Client: A loop tyrosine, followed directly by an aspartate, catches my eye on the PpiC domain of foldase protein PrsA from Clostridium kluyveri. That domain is my target, and I have an 85-residue minibinder to start from.

Target sequence: PNKMHLAHILVKTEDEAKKVKKRLDDGEDFAKVAKEVSQDTASKDNGGDLGTVNYDNSGYDADFMAGALALKEGAISAPVKSSFGYHIIKCIK

Starting binder: QYFSEKERLLARLFLEIMVRYFEGEEEDYETNMNVLKQIVKAMDYKDLKELIRELGKEKGKSDEIIKKVLKDLEEIHKIVEEEEQ

A model of the two together, with the target as the first chain:
């Protein structure tokens, strides 16, 4: 299937993204961190949730989608740079 | 011969990222080396190479651009092999 349920946290700098990744690896709740720091106002208050993303849909940045497609269910990406800044991406399912 | 939709999409994304770099866009592909490495790890190297060739031609990219993308793919592949040893 060409669909993934994704969430993300968007920050401006690589250093910020690395700190977010470490907080998540240390066990902090993804939704809590998204609400605290994400620059994506559309998703930050809903756990960073982007809903079901069809990766044939060209509305998402190529770097973002490449980072997301490599993730297994439940996994959280390393920082991924796009034209919007730096993403930490979670594959919910 | 038969590639999954995911394999074709991964190859397409690799090509798009690399072409963006070669066509003078401002994004630094070294910053997203981890993304490129993840694609290389996710696919058989020969399959990825074949798909990039096919997709480059389909997208009307010059042979020169396709060669540059394939050269960088080879370098990234070598890095991935060294890290996995």
């Amino acid at each position: 299937p060409n669909k993934m349920h994704l969430a993300h946290i968007l920050v401006k700098t690589e250093d910020e993204a690395k700190k977010v990744k470490k907080r998540l690896d240390d066990g902090e709740d993804f939704a809590k961190v998204a609400k605290e720091v994400s620059q994506d106002t559309a998703s930050k208050d809903n756990g960073g949730d982007l809903g079901t993303v069809n990766y044939d849909n060209s509305g998402y940045d190529a770097d973002f989608m490449a980072g997301a497609l490599a993730l297994k269910e439940g996994a959280i990406s390393a920082p991924v740079k796009s034209s919007f800044g730096y993403h930490i991406i979670k594959c919910i399912k | 011969q038969y590639f999954s939709e995911k394999e074709r999409l991964l190859a397409r994304l690799f090509l798009e990222i690399m072409v963006r770099y070669f066509e003078g866009e401002e994004e630094d592909y070294e910053t997203n080396m981890n993304v490129l490495k993840q694609i290389v790890k996710a696919m058989d190297y020969k399959d990825l190479k074949e798909l990039i060739r096919e997709l480059g031609k389909e997208k009307g990219k010059s042979d020169e651009i396709i060669k540059k993308v394939l050269k960088d793919l080879e370098e990234i592949h070598k890095i991935v092999e060294e890290e996995e040893q």

Consultant: The structures and outcomes we discuss are a model's predictions, plausible but unconfirmed by measurement. Each mutant is built on, and compared with, the best design so far, which I call the reference.

Client: What does L13V do in the binder's first helix?

Consultant: The starting design has no reliable placement on the target, so Leu13 has no known partners. The mutant ranks worse and is dropped. It cannot be placed either, though valine's branching near the backbone may suit a helix poorly.

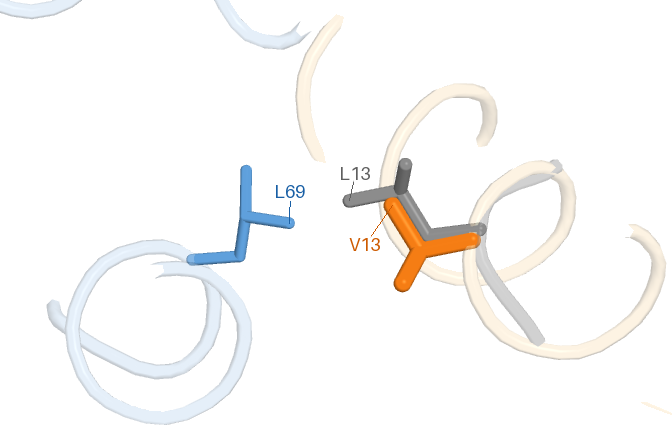
L13V near target Leu69, with the old binder overlaid on the new pose; close-ups show old side chains in gray, new ones in orange and target residues in blue. Here and below, any dashes link polar atoms that lie close in one sampled model; a bond that most other predictions lack is treated as absent in the text.

Client: And L9W, a turn earlier?

Consultant: Binder Leu9 likewise has no contacts I can trust. Predicted affinity decreases, so leucine stays. The binding mode remains uncertain with tryptophan, leaving no structural explanation.

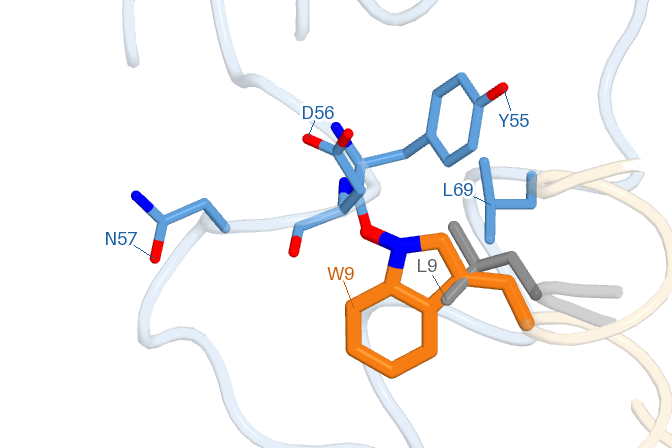
L9W with target Tyr55, Asp56, Asn57 and Leu69.

Client: What about removing a charge with E16L?

Consultant: The partners of binder Glu16 are unknown too. This substitution is predicted to be damaging and is set aside. The extra hydrophobic surface does not produce a settled complex, and the contacts cannot tell us more.

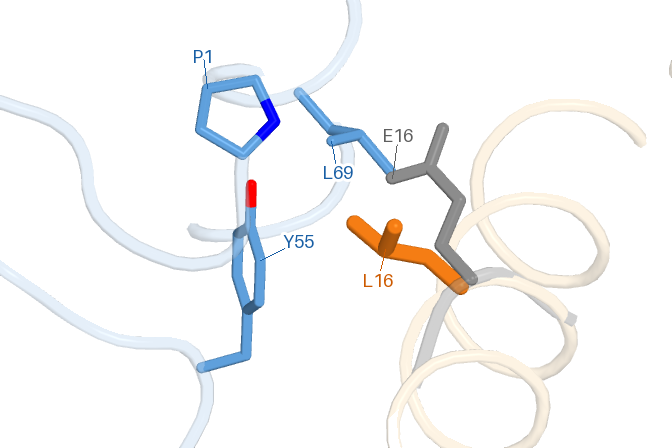
E16L with target Pro1, Tyr55 and Leu69, the old binder overlaid on the new pose.

Client: Back at position 13, how does L13A fare?

Consultant: We again begin from the unplaced Leu13. The mutant ranks better and becomes the reference. A credible pose appears, with binder Ala13 against target Ala62. I infer that a small, helix-friendly side chain allows a close approach that leucine and valine do not.

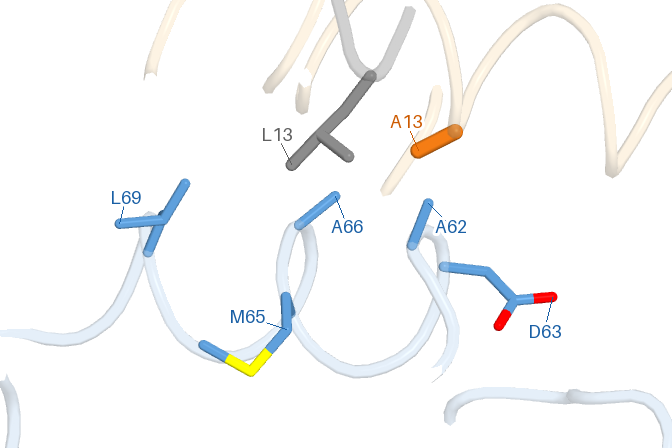
L13A with target Ala62, Asp63, Met65, Ala66 and Leu69.

Client: Next is V35L, in the second helix.

Consultant: Binder Val35 rests on target Ala66, Gly67 and Val80. With leucine, predicted affinity increases, and we keep it. Leu35 meets target Asp63 and Ala66, and the interface shifts: binder Leu10 gains target Leu69 and Ala70, and binder Asp28 reaches target Lys81. Meanwhile binder Leu9 leaves target Ala62 and Met65, and binder Arg12 leaves Ala62. Leucine's longer reach may seat both helices better.

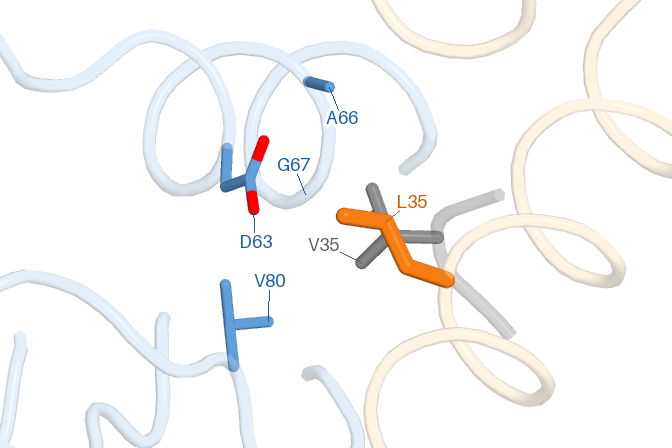
V35L with target Asp63, Ala66, Gly67 and Val80.

Client: Suppose that position carries a charge, with L35D?

Consultant: Binder Leu35 is lying against target Asp63 and Ala66. The mutant ranks far worse, so leucine remains. No dependable pose survives. Aspartate probably gives up nonpolar packing while bringing a negative charge close to that of Asp63.

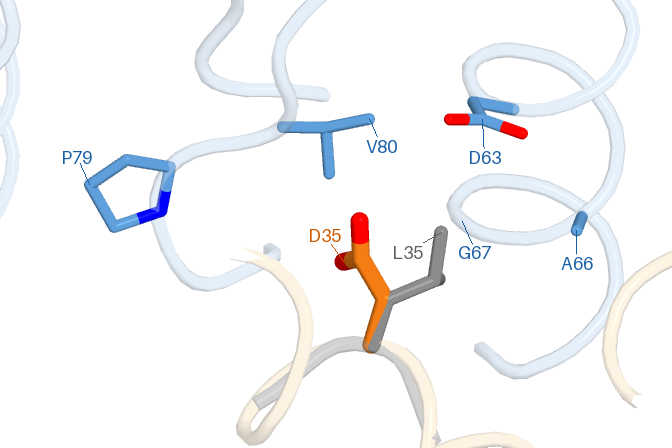
L35D overlaid on the earlier pose, with target Asp63, Ala66, Gly67, Pro79 and Val80.

Client: K6R keeps its charge. Does it matter?

Consultant: Binder Lys6 lies along target Tyr55 and Leu69. Arginine is predicted to be advantageous and joins the reference. It retains both contacts and adds a hydrogen bond to the backbone of Leu69. Its guanidinium group can donate hydrogen bonds in several directions, which likely helps it find that carbonyl.

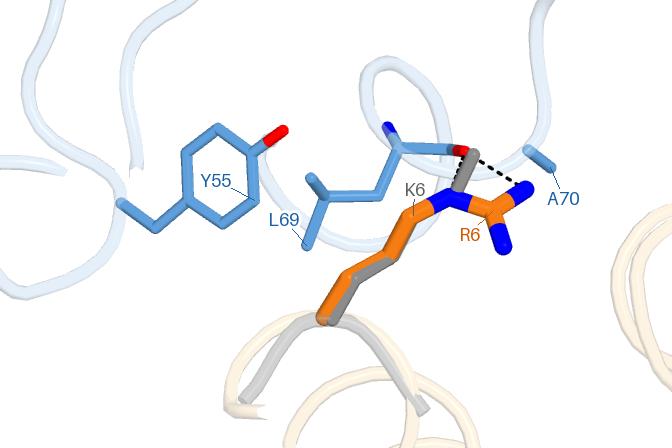
K6R with target Tyr55, Leu69 and Ala70.

Client: What happens with D72S in the fourth helix?

Consultant: Binder Asp72 has no consistent contact with the target. Predicted affinity is essentially unchanged, and the reference stands. Serine finds no partner either, presumably because the position is away from the interface.

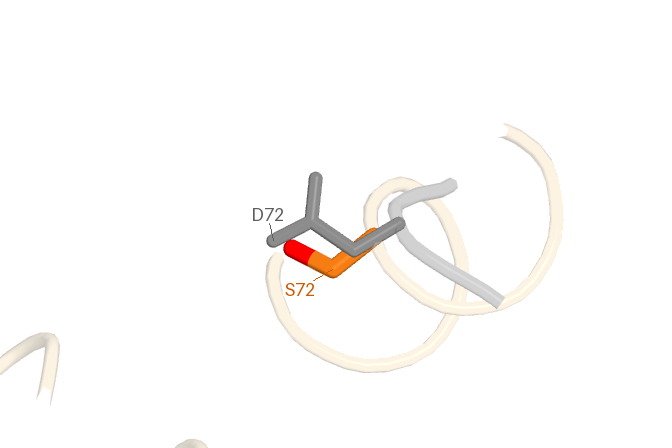
D72S, with no target residue near enough to draw.

Client: And L55F in the third?

Consultant: Binder Leu55 also makes no lasting target contact. Phenylalanine is predicted to be tolerated, but brings no gain and is not adopted. The ring stays off the target, so it seems to have nothing to add to binding.

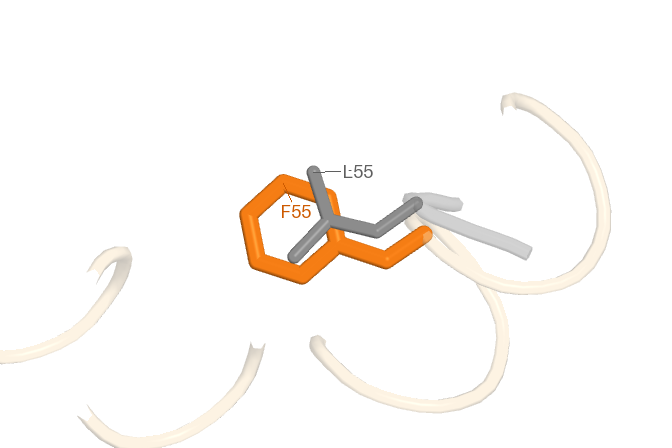
L55F, with no target residue in range.

Client: How about a larger side chain through A42I?

Consultant: Binder Ala42, in the second helix, touches target Ala70. Predicted affinity decreases sharply, and alanine is retained. Ile42 still meets Ala70, but binder Glu16 now comes near target Asp63, pairing two negative charges. The added bulk may tilt the binder out of its close fit.

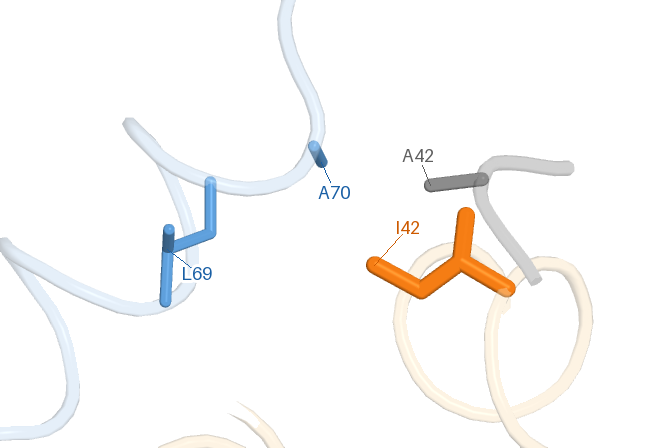
A42I with target Leu69 and Ala70.

Client: What does R20Q change?

Consultant: Binder Arg20, on the first helix, forms a salt bridge with target Asp63. This mutant ranks much worse and is discarded. The model can no longer place the binder with confidence. Glutamine can hydrogen bond but has no charge, which suggests that the ionic pairing anchors the complex.

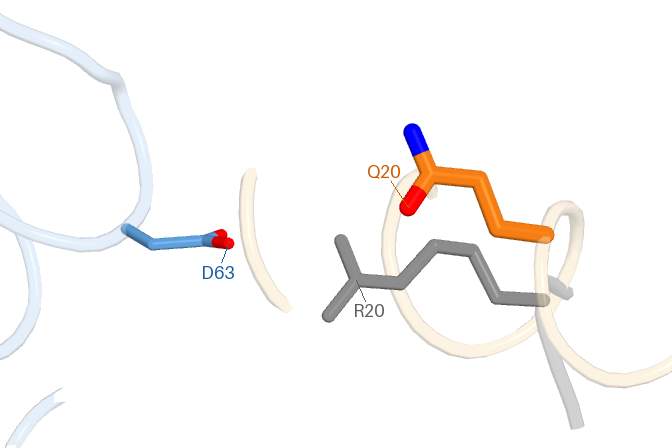
R20Q with target Asp63.

Client: Then T31V, which swaps a hydroxyl for a methyl?

Consultant: Binder Thr31, in the second helix, hydrogen bonds to target Glu14 and touches Val80. Predicted affinity increases, making this the new reference. Val31 packs against target Glu14, Lys81 and Tyr86. Nonpolar contact with the ring and the carbon portions of the charged side chains apparently outweighs the lost hydrogen bond.

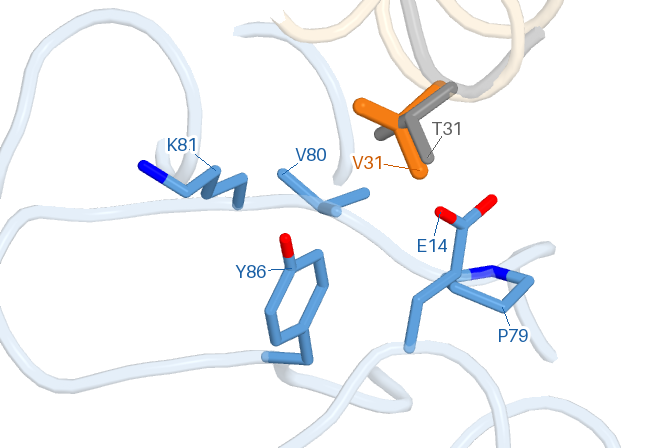
T31V with target Glu14, Pro79, Val80, Lys81 and Tyr86.

Client: What about the isomer swap L9I?

Consultant: Binder Leu9 now sits against target Tyr55 and Leu69. The mutant ranks about level, so the reference keeps leucine. Isoleucine touches the same pair, and similar size and hydrophobicity probably make the two interchangeable here.

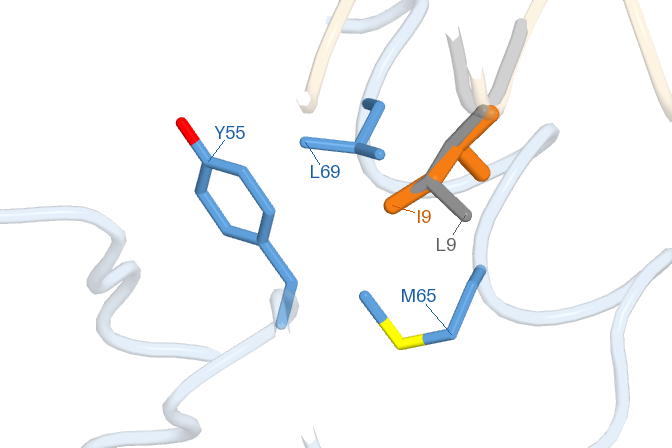
L9I with target Tyr55, Met65 and Leu69.

Client: How does the combination E5D/I17V/R20Y/L35V do?

Consultant: Binder Glu5 contacts target Tyr55 and Asp56. The other three all meet target Asp63: Ile17 by packing, Arg20 by its salt bridge, and Leu35 while also covering Ala66. The set is predicted to be severely damaging and is rejected. The pose becomes uncertain. Losing Arg20 and shortening Leu35 are plausible causes, given the earlier mutants, but I cannot separate the four effects.

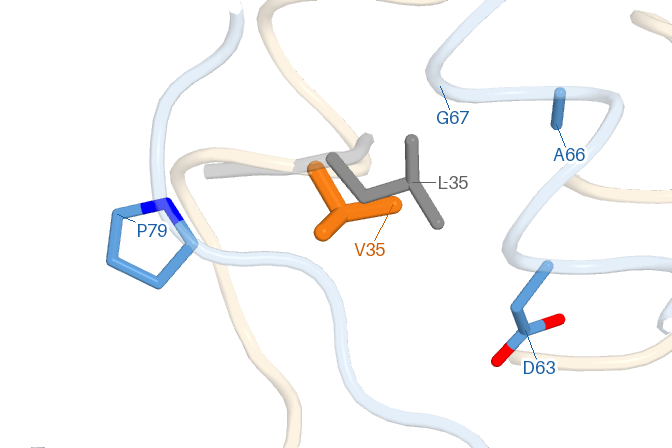
L35V from the combined mutant, overlaid on the earlier pose, with target Asp63, Ala66, Gly67 and Pro79.

Client: And Y2N/L9I/E26K/Q38A?

Consultant: Binder Tyr2 and Glu26 are loop residues without regular target partners, Leu9 contacts target Tyr55 and Leu69, and Gln38 only grazes target Ala70. The mutant ranks better, and all four substitutions carry forward. Asn2 and Lys26 stay off the target, Ile9 keeps both partners, and Ala38 still just brushes Ala70, while binder Glu5 loses target Tyr55. These contacts do not explain the gain. L9I was neutral alone, and no single substitution can take the credit.

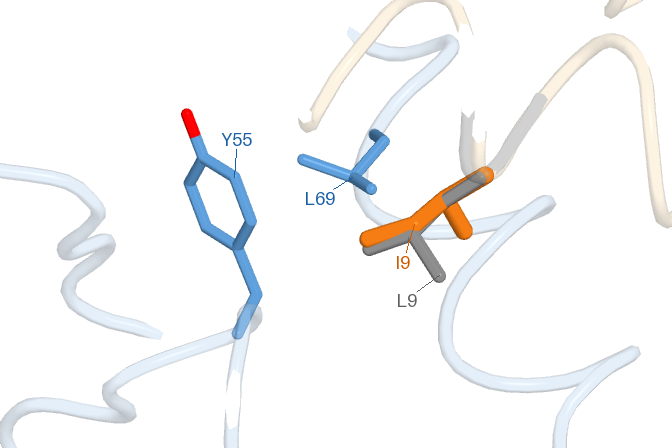
L9I from the combined mutant, with target Tyr55 and Leu69.

Client: What if position 35 becomes aromatic, with L35F?

Consultant: Binder Leu35 still covers target Asp63 and Ala66. Predicted affinity decreases steeply, so we keep leucine. Phe35 holds those contacts and adds target Gly67, but binder Ile9 trades target Tyr55 for Ala66. Binder Asp28 also meets target Tyr86 and approaches the like-charged Glu14. The ring is probably too bulky, displacing its neighbors despite touching more of the target.

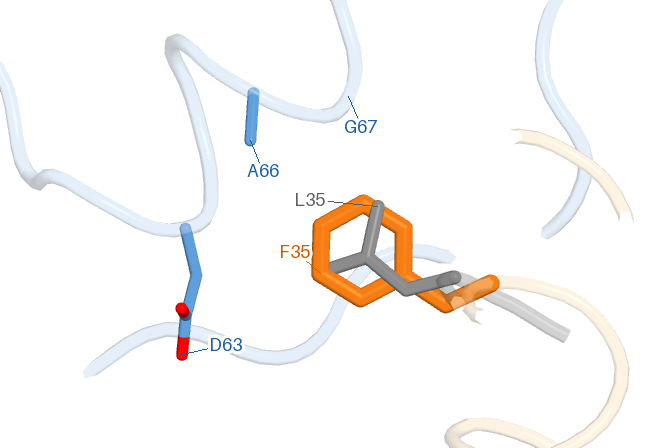
L35F with target Asp63, Ala66 and Gly67.

Client: And the same swap on the first helix, L10F?

Consultant: Binder Leu10 packs against target Ala66, Leu69 and Ala70. This one ranks worse and is not kept. Phe10 has the same partners, while binder Ile9 gains target Met65 and Ala66 and binder Arg12 gains target Ala62. I suspect that accommodating the ring nudges the helix into a less favorable position.

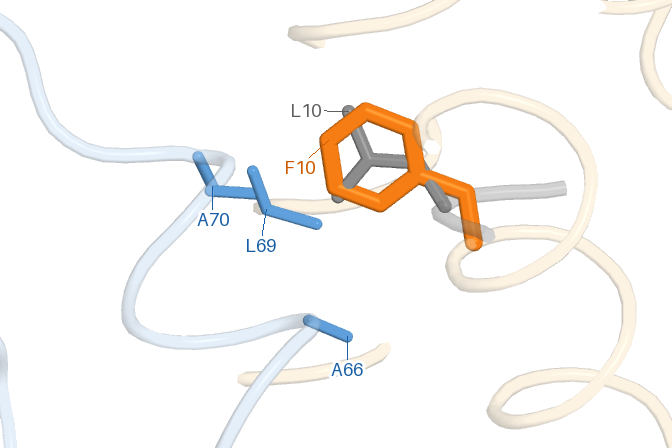
L10F with target Ala66, Leu69 and Ala70.

Client: Which design comes out best overall?

Consultant: The one carrying Y2N/K6R/L9I/L13A/E26K/T31V/V35L/Q38A. It ranks far better than the start, and its interface is predicted with confidence.

Final binder: QNFSERERILARAFLEIMVRYFEGEKEDYEVNMNLLKAIVKAMDYKDLKELIRELGKEKGKSDEIIKKVLKDLEEIHKIVEEEEQ

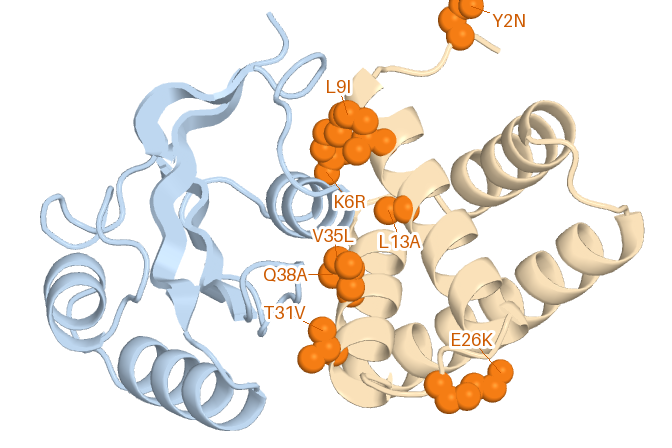
The final complex, with the target in pale blue, the binder in pale orange and side chains that differ from the start as orange spheres.

Client: So what does this target want from a binder?

Consultant: The predictions favor a close, nonpolar fit over the target helix bearing Ala66, Leu69 and Ala70. That means leucine at binder positions 10 and 35, and alanine at 13 and 42. Beside target Tyr55 and Leu69, they favor leucine or isoleucine at binder position 9, and arginine at 6 for its backbone hydrogen bond.

They also favor binder Arg20 paired with target Asp63, and a small hydrophobe, Val31, which in the final model nestles against target Glu14, Pro79 and Tyr86. Nearby, binder Asp28 forms a salt bridge with target Lys81 and a hydrogen bond to Tyr86. Binder Glu30 pairs with target Lys18, despite lying near Glu14. Neither of those binder acids is varied, so their value is less certain.

The predictions argue against aromatic rings at binder positions 10 and 35, extra bulk at 13 or 42, an acid at 35, and removing the positive charge at 20. On this surface, side chains of fitting size appear to matter more than additional contacts.